Sequence changes in a nanobody designed against phosphoribosyl-ATP pyrophosphatase

The target is phosphoribosyl-ATP pyrophosphatase: MSEEHAEQRSENVLDELAAVIADRQAELPEDSYTASLFTHEKGENAVLEKIGEESTEVVLAAKDDDDALVAESADLVYHLLVLLAMEDVSLDELRAELRERR

The starting nanobody, numbered sequentially along its chain, is: QLQLVESGGGLVQPGGSLRLSCEASGFSRSVVDIYWYRQAPGKQRELVAFITRLGGTDYADSVKGRFTISRDNAKNTVYLQMNSLRPEDTAIYYCVTKDSRDLDIPLYWGKGTPVTVSS

This is the structural model for those sequences.
């Protein structure tokens, strides 16, 4: 009956992802892909190139009726959130923008 | 059983060539991004080159024009062709990928293959 603390936390997974990204931006641990994006010698351009590539992967997965569509979409969302963090834009600011379009 | 297995390292004279291989297996995708890092004695690890799932490539300025990264998807293997080698290229070379199965996205490192460029 009473056992699912971990399952309740997963309901906010995009907020969890944004928090992980912010933590990696602040701590810059060595074995983190996320930290490597923030320290890349190309700066923000590294993430912009990944967004272009992941967008292409989403299109290809959709055209091929491939089970990869969800995974590629997650990769795209992830890199978009990294870009927003680089620009000091929060996930809440993104939500506010979408709410304003109603 | 995630595995990254590097091979092809060795001893070579300045101006010589080596071809490193990285075979990846057990990852959630059959084709993954591969990064080559190197670490010289007493130095920090540095990114040398990478190749993406779609075949996009990039290189550190210090190796541009001398190193070429490529992949053979049928063999699930990435190659680093190193030409015009210099003593400064002496290092342990690691192939590395990201593991997207965790929100943390840890980097997964191979064991490394040593390269020595010396007269």
């Amino acid at each position: 009956m009473s056992e699912e603390h971990a399952e309740q936390r997963s309901e906010n997974v995009l907020d969890e992802l944004a928090a992980v990204i912010a933590d990696r931006q602040a701590e810059l641990p060595e074995d983190s892909y996320t930290a490597s994006l923030f320290t890349h010698e190309k700066g923000e351009n590294a993430v912009l190139e990944k967004i272009g590539e992941e967008s292409t992967e989403v299109v290809l997965a959709a055209k091929d009726d491939d089970d990869a569509l969800v995974a590629e979409s997650a990769d795209l969302v992830y890199h978009l959130l990294v870009l927003l963090a680089m620009e000091d834009v929060s996930l809440d600011e993104l939500r506010a923008e979408l709410r304003e379009r109603r | 059983q995630l595995q990254l297995v590097e091979s092809g390292g060795g001893l070579v004279q300045p101006g010589g060539s080596l071809r490193l291989s990285c075979e990846a297996s057990g990852f959630s995708r059959s084709v993954v991004d591969i990064y080559w890092y190197r670490q010289a004695p007493g130095k920090q690890r540095e990114l040398v080159a990478f190749i993406t799932r779609l075949g996009g490539t990039d290189y550190a300025d210090s190796v541009k024009g001398r190193f070429t990264i490529s992949r053979d998807n049928a063999k699930n293997t990435v190659y680093l062709q190193m030409n015009s080698l210099r003593p400064e290229d002496t290092a342990i070379y690691y192939c590395v990928t990201k593991d997207s199965r965790d929100l943390d996205i840890p980097l997964y490192w191979g064991k490394g293959t040593p390269v020595t460029v010396s007269s």

All structures and all effects of sequence changes are inferred from computational predictions, not measured.

With the starting design as parent, P106A and L107N in CDR3 seem to hurt predicted binding severely. In the parent, Leu107 lies against target Asp31, Ser32 and Tyr33 and shares a backbone hydrogen bond with Asp31, while Pro106 only grazes Asp31. The variant cannot be placed reliably, but polar asparagine may substitute poorly for leucine.

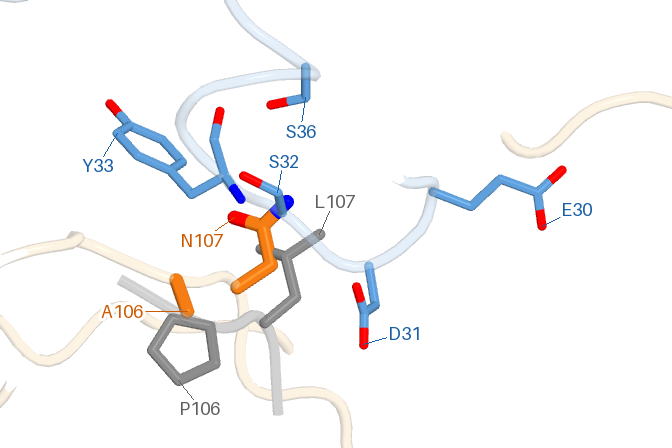
L107N and P106A near target Asp31 and Tyr33, with old side chains gray, new ones orange and target residues blue. Throughout, dashed lines are the polar contacts of just the one model drawn; the description keeps to bonds found in a majority of the models.

Binding is next modelled for D33Q, D58A, D104F and L107N, which weaken it greatly. The parent's Asp33, Asp58 and Asp104 form salt bridges with target Lys50, Lys42 and Arg24, respectively. Neutral replacements cannot keep these pairings, which may explain why no dependable complex emerges.

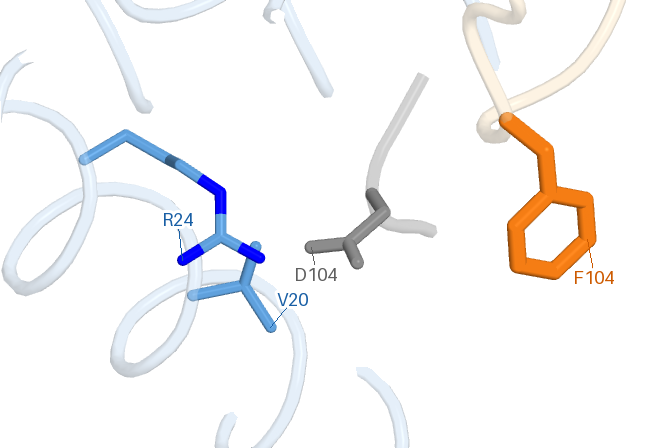
D104F overlaid on the parent's pose, near target Val20 and Arg24.

With S28T, L54R, K98H and I105A in place, predicted binding falls. The parent's Leu54 rests on the target helix bearing Glu53, Thr56 and Glu57, while Lys98 meets target Tyr33 and Ile105 meets both Tyr33 and Tyr78. Alanine may cover those rings poorly, although the variant's position is uncertain.

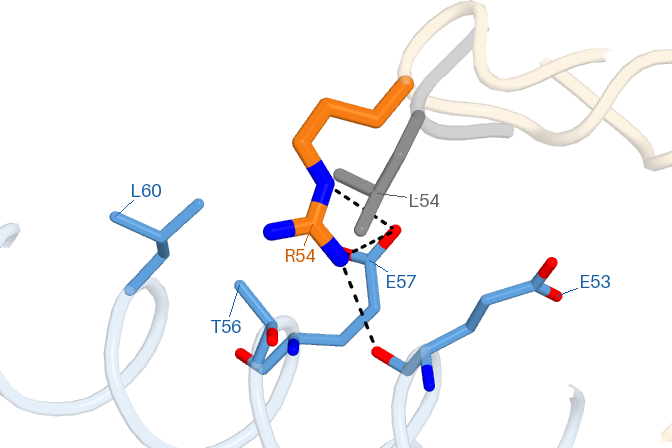
L54R beside target Glu53, Thr56, Glu57 and Leu60.

The modelled interaction between the target and the V31G, L54R, K98H and P106E variant is essentially unaffected. Binder Arg54 reaches target Leu60 and pairs with Glu57, and His98 stays against target Tyr33. However, binder Arg53 loses its own bridge to Glu57, and Thr52 its hydrogen bond to target Glu53. Gains and losses may cancel, and the parent is kept.

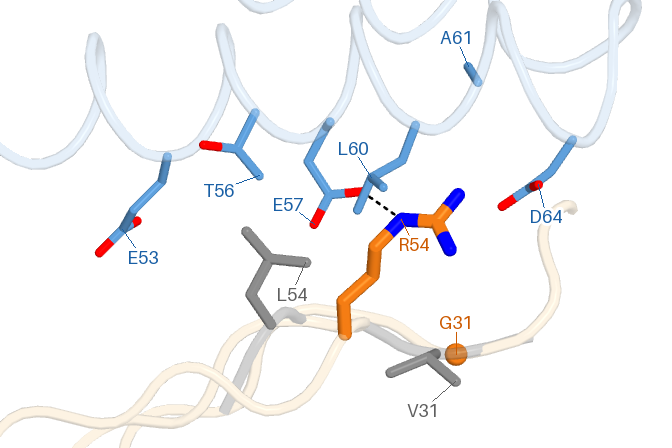
L54R and V31G, with target Glu53, Glu57 and Leu60.

The F50H and L54A replacements in CDR2 appear to hurt predicted binding. The parent's Phe50 only brushes target His40, whereas Leu54 sits against the helix around target Thr56. Shortening the leucine plausibly costs packing, but the complex is uncertain and neither replacement is tested alone.

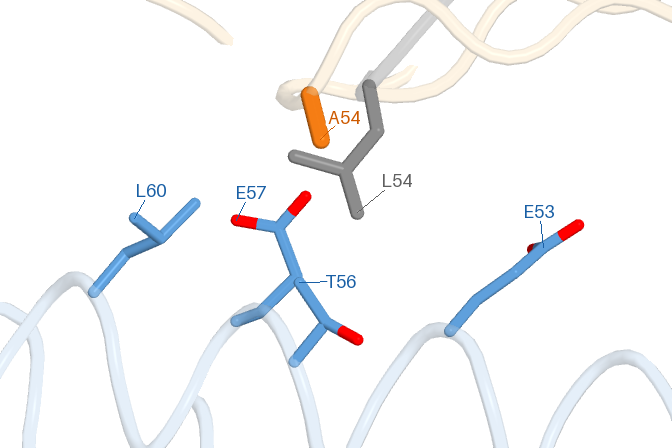
L54A beside target Glu53, Thr56 and Glu57.

Binding computed for F50N, R53S, Y59R and L107E is much weaker. The parent's Arg53 forms salt bridges with an acidic cluster of target Glu54, Glu57, Glu72 and Asp75. Serine removes that positive charge, and Glu107 would put a negative one near target Asp31. Both are plausible liabilities, though no reliable arrangement is found.

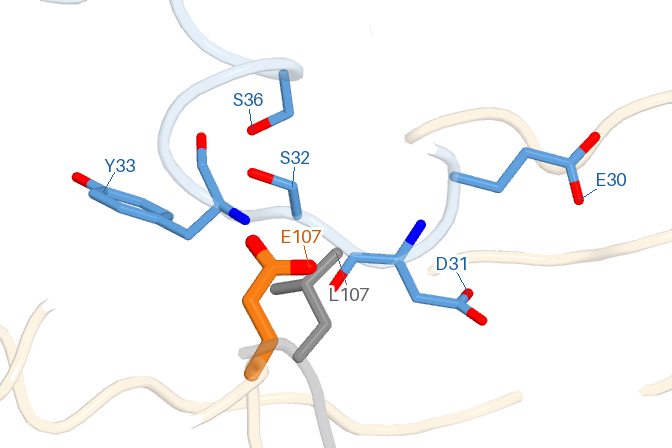
L107E near target Asp31, Ser32 and Tyr33.

With R29D, D33R, L54I and D58R in place, expected binding falls sharply. Charge is reversed at binder Arg29, which pairs with target Glu72 and Asp75, and at Asp33 and Asp58, which pair with target lysines. Attraction probably turns to repulsion, consistent with the lack of a settled pose.

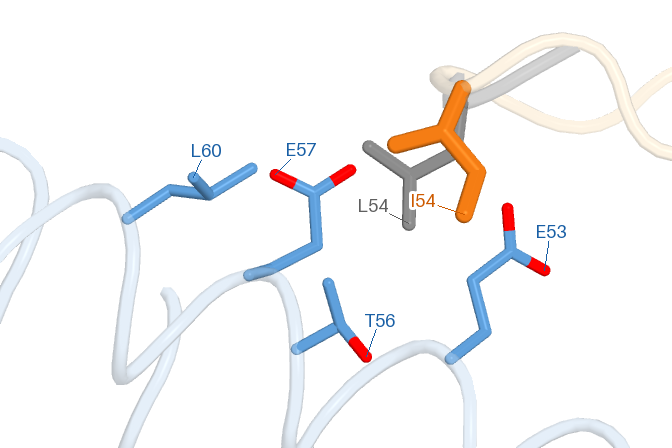
L54I superimposed on the parent's pose, beside target Glu53, Thr56 and Glu57.

The predicted interaction with the R53H and L107Y variant suffers badly. Histidine is shorter than arginine and mostly neutral, so it likely serves the target's acidic cluster poorly. Tyrosine may also be too bulky beside target Ser32 and Tyr33, but the geometry is too uncertain to tell.

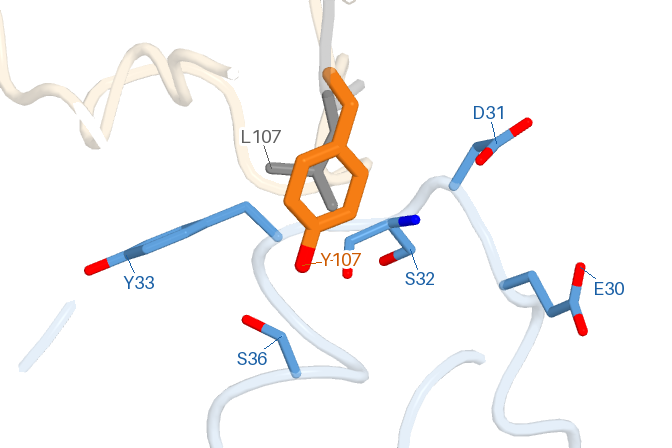
L107Y laid onto the parent's pose, near target Asp31, Ser32 and Tyr33.

The D58W and K98V replacements seem to hurt modelled binding greatly. Valine removes a positive charge near target Lys50, which should ease repulsion, but tryptophan gives up the salt bridge to target Lys42 and adds bulk. That cost may dominate, although the variant has no trustworthy placement.

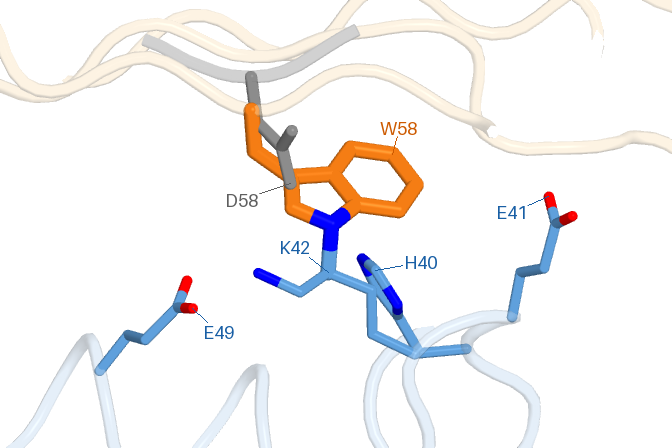
D58W near target His40, Glu41, Lys42 and Glu49.

Binding is predicted for D33S and R53Y, which reduce it steeply. The parent's Asp33 and Arg53 complement target Lys50 and the nearby acidic cluster. Hydroxyl groups can form hydrogen bonds but presumably cannot replace these charge pairs, and no clear binding mode results.

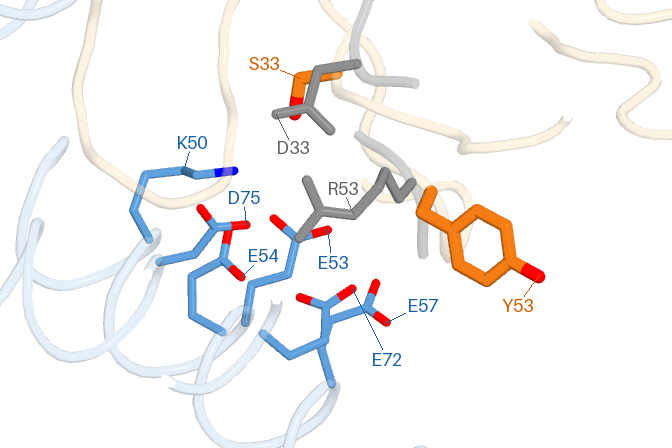
R53Y and D33S overlaid on the parent's pose, with target Lys50, Glu54, Glu57, Glu72 and Asp75.

With T52K, L103D, D104W and P106N in place, computed binding drops far below the parent's. In the parent, Thr52 hydrogen-bonds to target Glu53, Leu103 touches target Val13, and Asp104 pairs with target Arg24. The variant's pose is unresolved, but aspartate seems ill suited to a nonpolar neighbor, and tryptophan cannot form a salt bridge.

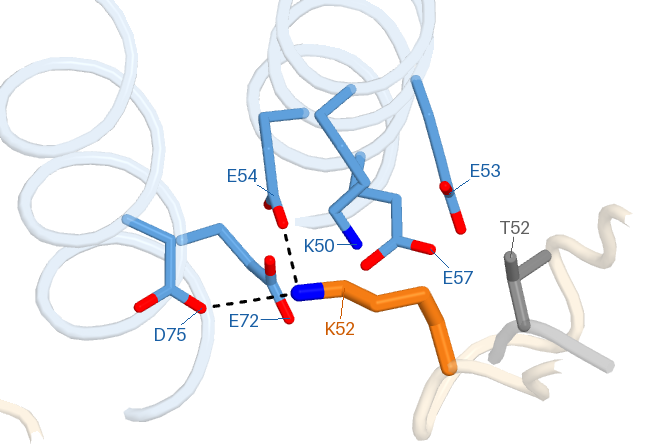
T52K with target Lys50, Glu53, Glu54 and Glu57.

The modelled interaction with the D58G and I105G variant suffers. Glycine strips away the side chains that meet target Lys42, Tyr33 and Tyr78. It may also loosen both binder loops, though the complex is too poorly defined to show this.

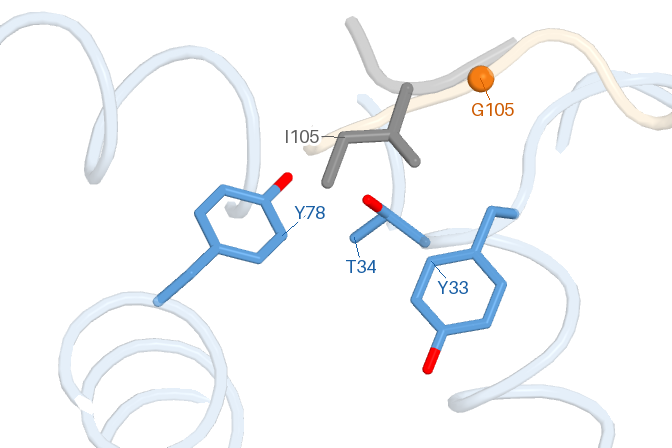
I105G beside target Tyr33, Thr34 and Tyr78.

The R29N, T52N, L54F and D104E replacements appear very damaging to predicted binding. Glu104 keeps its charge, but Asn29 cannot form salt bridges with target Glu72 and Asp75, and the CDR2 replacements reshape the surface facing target Glu53. Without a reliable structure, the cause remains open.

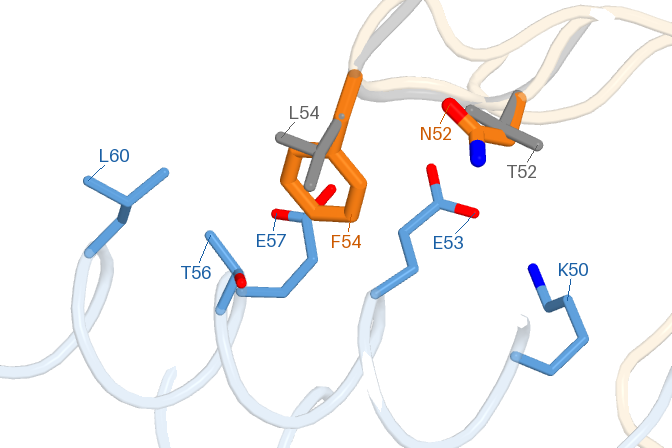
L54F and T52N superimposed on the parent's pose, near target Glu53, Thr56 and Glu57.

Binding modelled for R53H and D58Y is far weaker, and the starting design remains the parent. The variant cannot be positioned with confidence. It largely neutralizes the charges facing the target's acidic cluster and Lys42, again suggesting that charge pairing holds CDR2 in place.

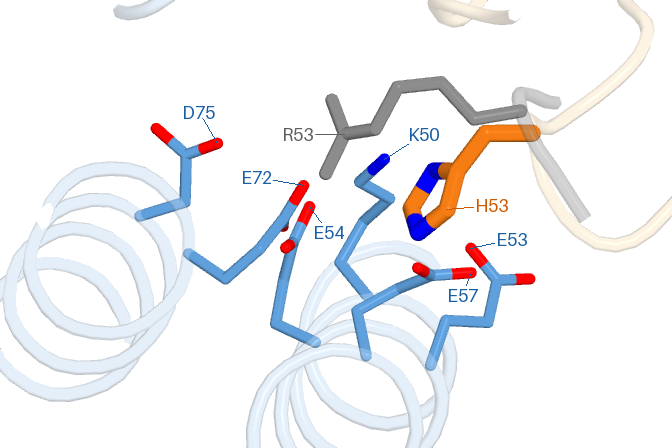
R53H with target Glu54, Glu57, Glu72 and Asp75.

With S28T, R29F, S100T and P106Q in place, predicted binding stays about level. The nanobody adopts a different pose, in which Phe29 has no steady partner and Gln106 hydrogen-bonds to the backbone of target Tyr33. The salt bridges of binder Arg29 thus seem dispensable, at least in this arrangement. The variant is not carried forward.

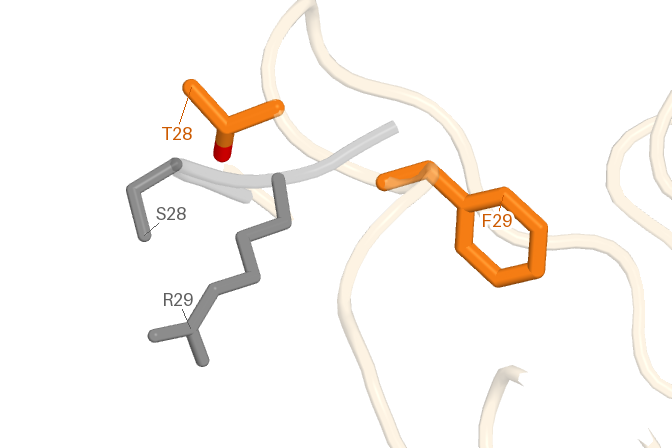
R29F and S28T, with the parent laid onto the new pose and no target residue close enough to draw.

The predicted interaction with the R53K and G56R variant benefits greatly, and it becomes the parent. Binder Lys53 keeps salt bridges to target Glu72 and Asp75 and lies against Glu57. Where Gly56 made no steady contact, Arg56 bridges to target Glu49 and Glu53, despite the target's nearby Lys42 and Lys50. Elsewhere, binder Arg29 loses its bridge to Asp75, and binder Asp61 approaches the like-charged target Glu41. Wider coverage of the acidic helix probably outweighs these costs, though the contributions of the replacements cannot be separated.

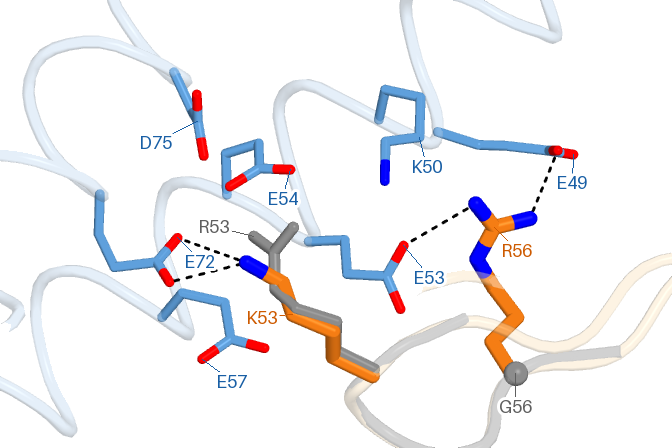
R53K and G56R with target Glu49, Glu53, Glu57, Glu72 and Asp75.

On this new parent, F50H, L54P, D104M and I105K seem to hurt computed binding severely. Binder Pro54 only skims target Glu57, losing leucine's broader packing, and Thr52 loses its hydrogen bond to target Glu53. Met104 trades the salt bridge with target Arg24 for contact with Val20. Lys105 preserves isoleucine's contacts, so the losses around binder positions 54 and 104 are the likelier causes.

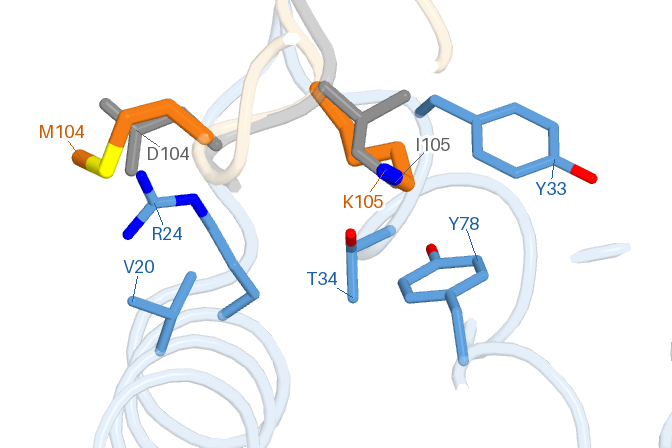
I105K and D104M near target Val20, Arg24, Tyr33 and Tyr78.

Binding is modelled for K98P, S100T, I105P and P106Q, which improve it and are carried forward. Pro98 stays against target Tyr33 without placing a positive charge near target Lys50. Thr100 hydrogen-bonds to target Asp75, which serine only grazed. Pro105 retains the backbone hydrogen bond to target Tyr33 and the packing against Tyr33 and Tyr78, while Gln106 makes only light contact. Binder Leu103 gains contact with target Val13 and Leu17, and Asp104 with target Val20. The new prolines may stiffen CDR3 in a favorable shape, but no single replacement can be credited.

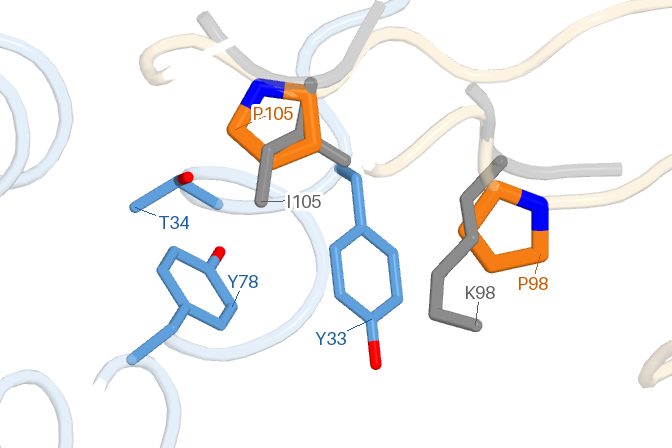
I105P and K98P beside target Tyr33, Thr34 and Tyr78.

With V31R and I34M in place, expected binding is about unchanged, and the parent is retained. Neither CDR1 position engages the target consistently before or after replacement, which probably explains the result.

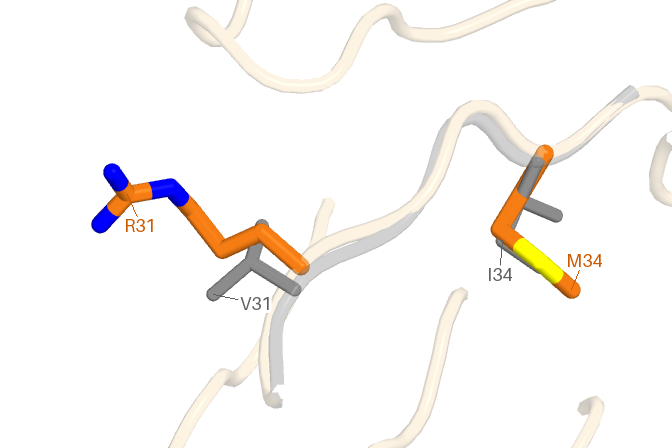
V31R and I34M, with no target residue near enough to be shown.

The best design carries R53K, G56R, K98P, S100T, I105P and P106Q. It is predicted to bind far better than the starting nanobody, with moderate confidence in the modelled interface. Its sequence is: QLQLVESGGGLVQPGGSLRLSCEASGFSRSVVDIYWYRQAPGKQRELVAFITKLGRTDYADSVKGRFTISRDNAKNTVYLQMNSLRPEDTAIYYCVTPDTRDLDPQLYWGKGTPVTVSS

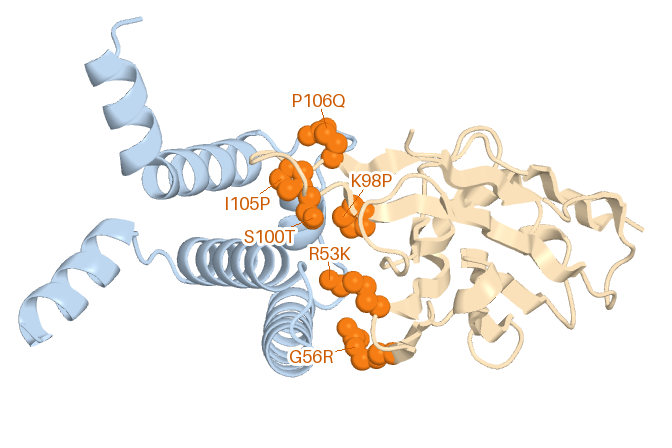
The whole final complex, with the target pale blue, the binder pale orange and side chains that differ from the start as orange spheres.

Overall, the predictions favor a binder that matches the target's charges locally. Positive side chains at binder positions 53 and 56 suit its acidic helices: in the final model, Lys53 pairs with target Glu54 and Glu72, and Arg56 with target Glu49 and Glu53. Binder Arg29 joins them but appears less essential. Negative side chains at binder positions 33, 58 and 104 complement target Lys50, Lys42 and Arg24. Binder Thr52 and Thr100 supply hydrogen bonds to target Glu53 and Asp75, and framework Arg45 and Trp109 engage target Asp31.

The predictions also favor nonpolar packing, with binder Leu54 against the helix at target Thr56, Leu103 against target Val13 and Leu17, and Pro98, Pro105 and Leu107 around target Tyr33, supported by backbone hydrogen bonds from positions 105 and 107. They disfavor neutralizing or reversing the charges at binder positions 33, 53, 58 and 104, and placing alanine or proline at 54, alanine or glycine at 105, or polar residues at 107. Because every variant combines replacements, these preferences for individual positions remain inferences.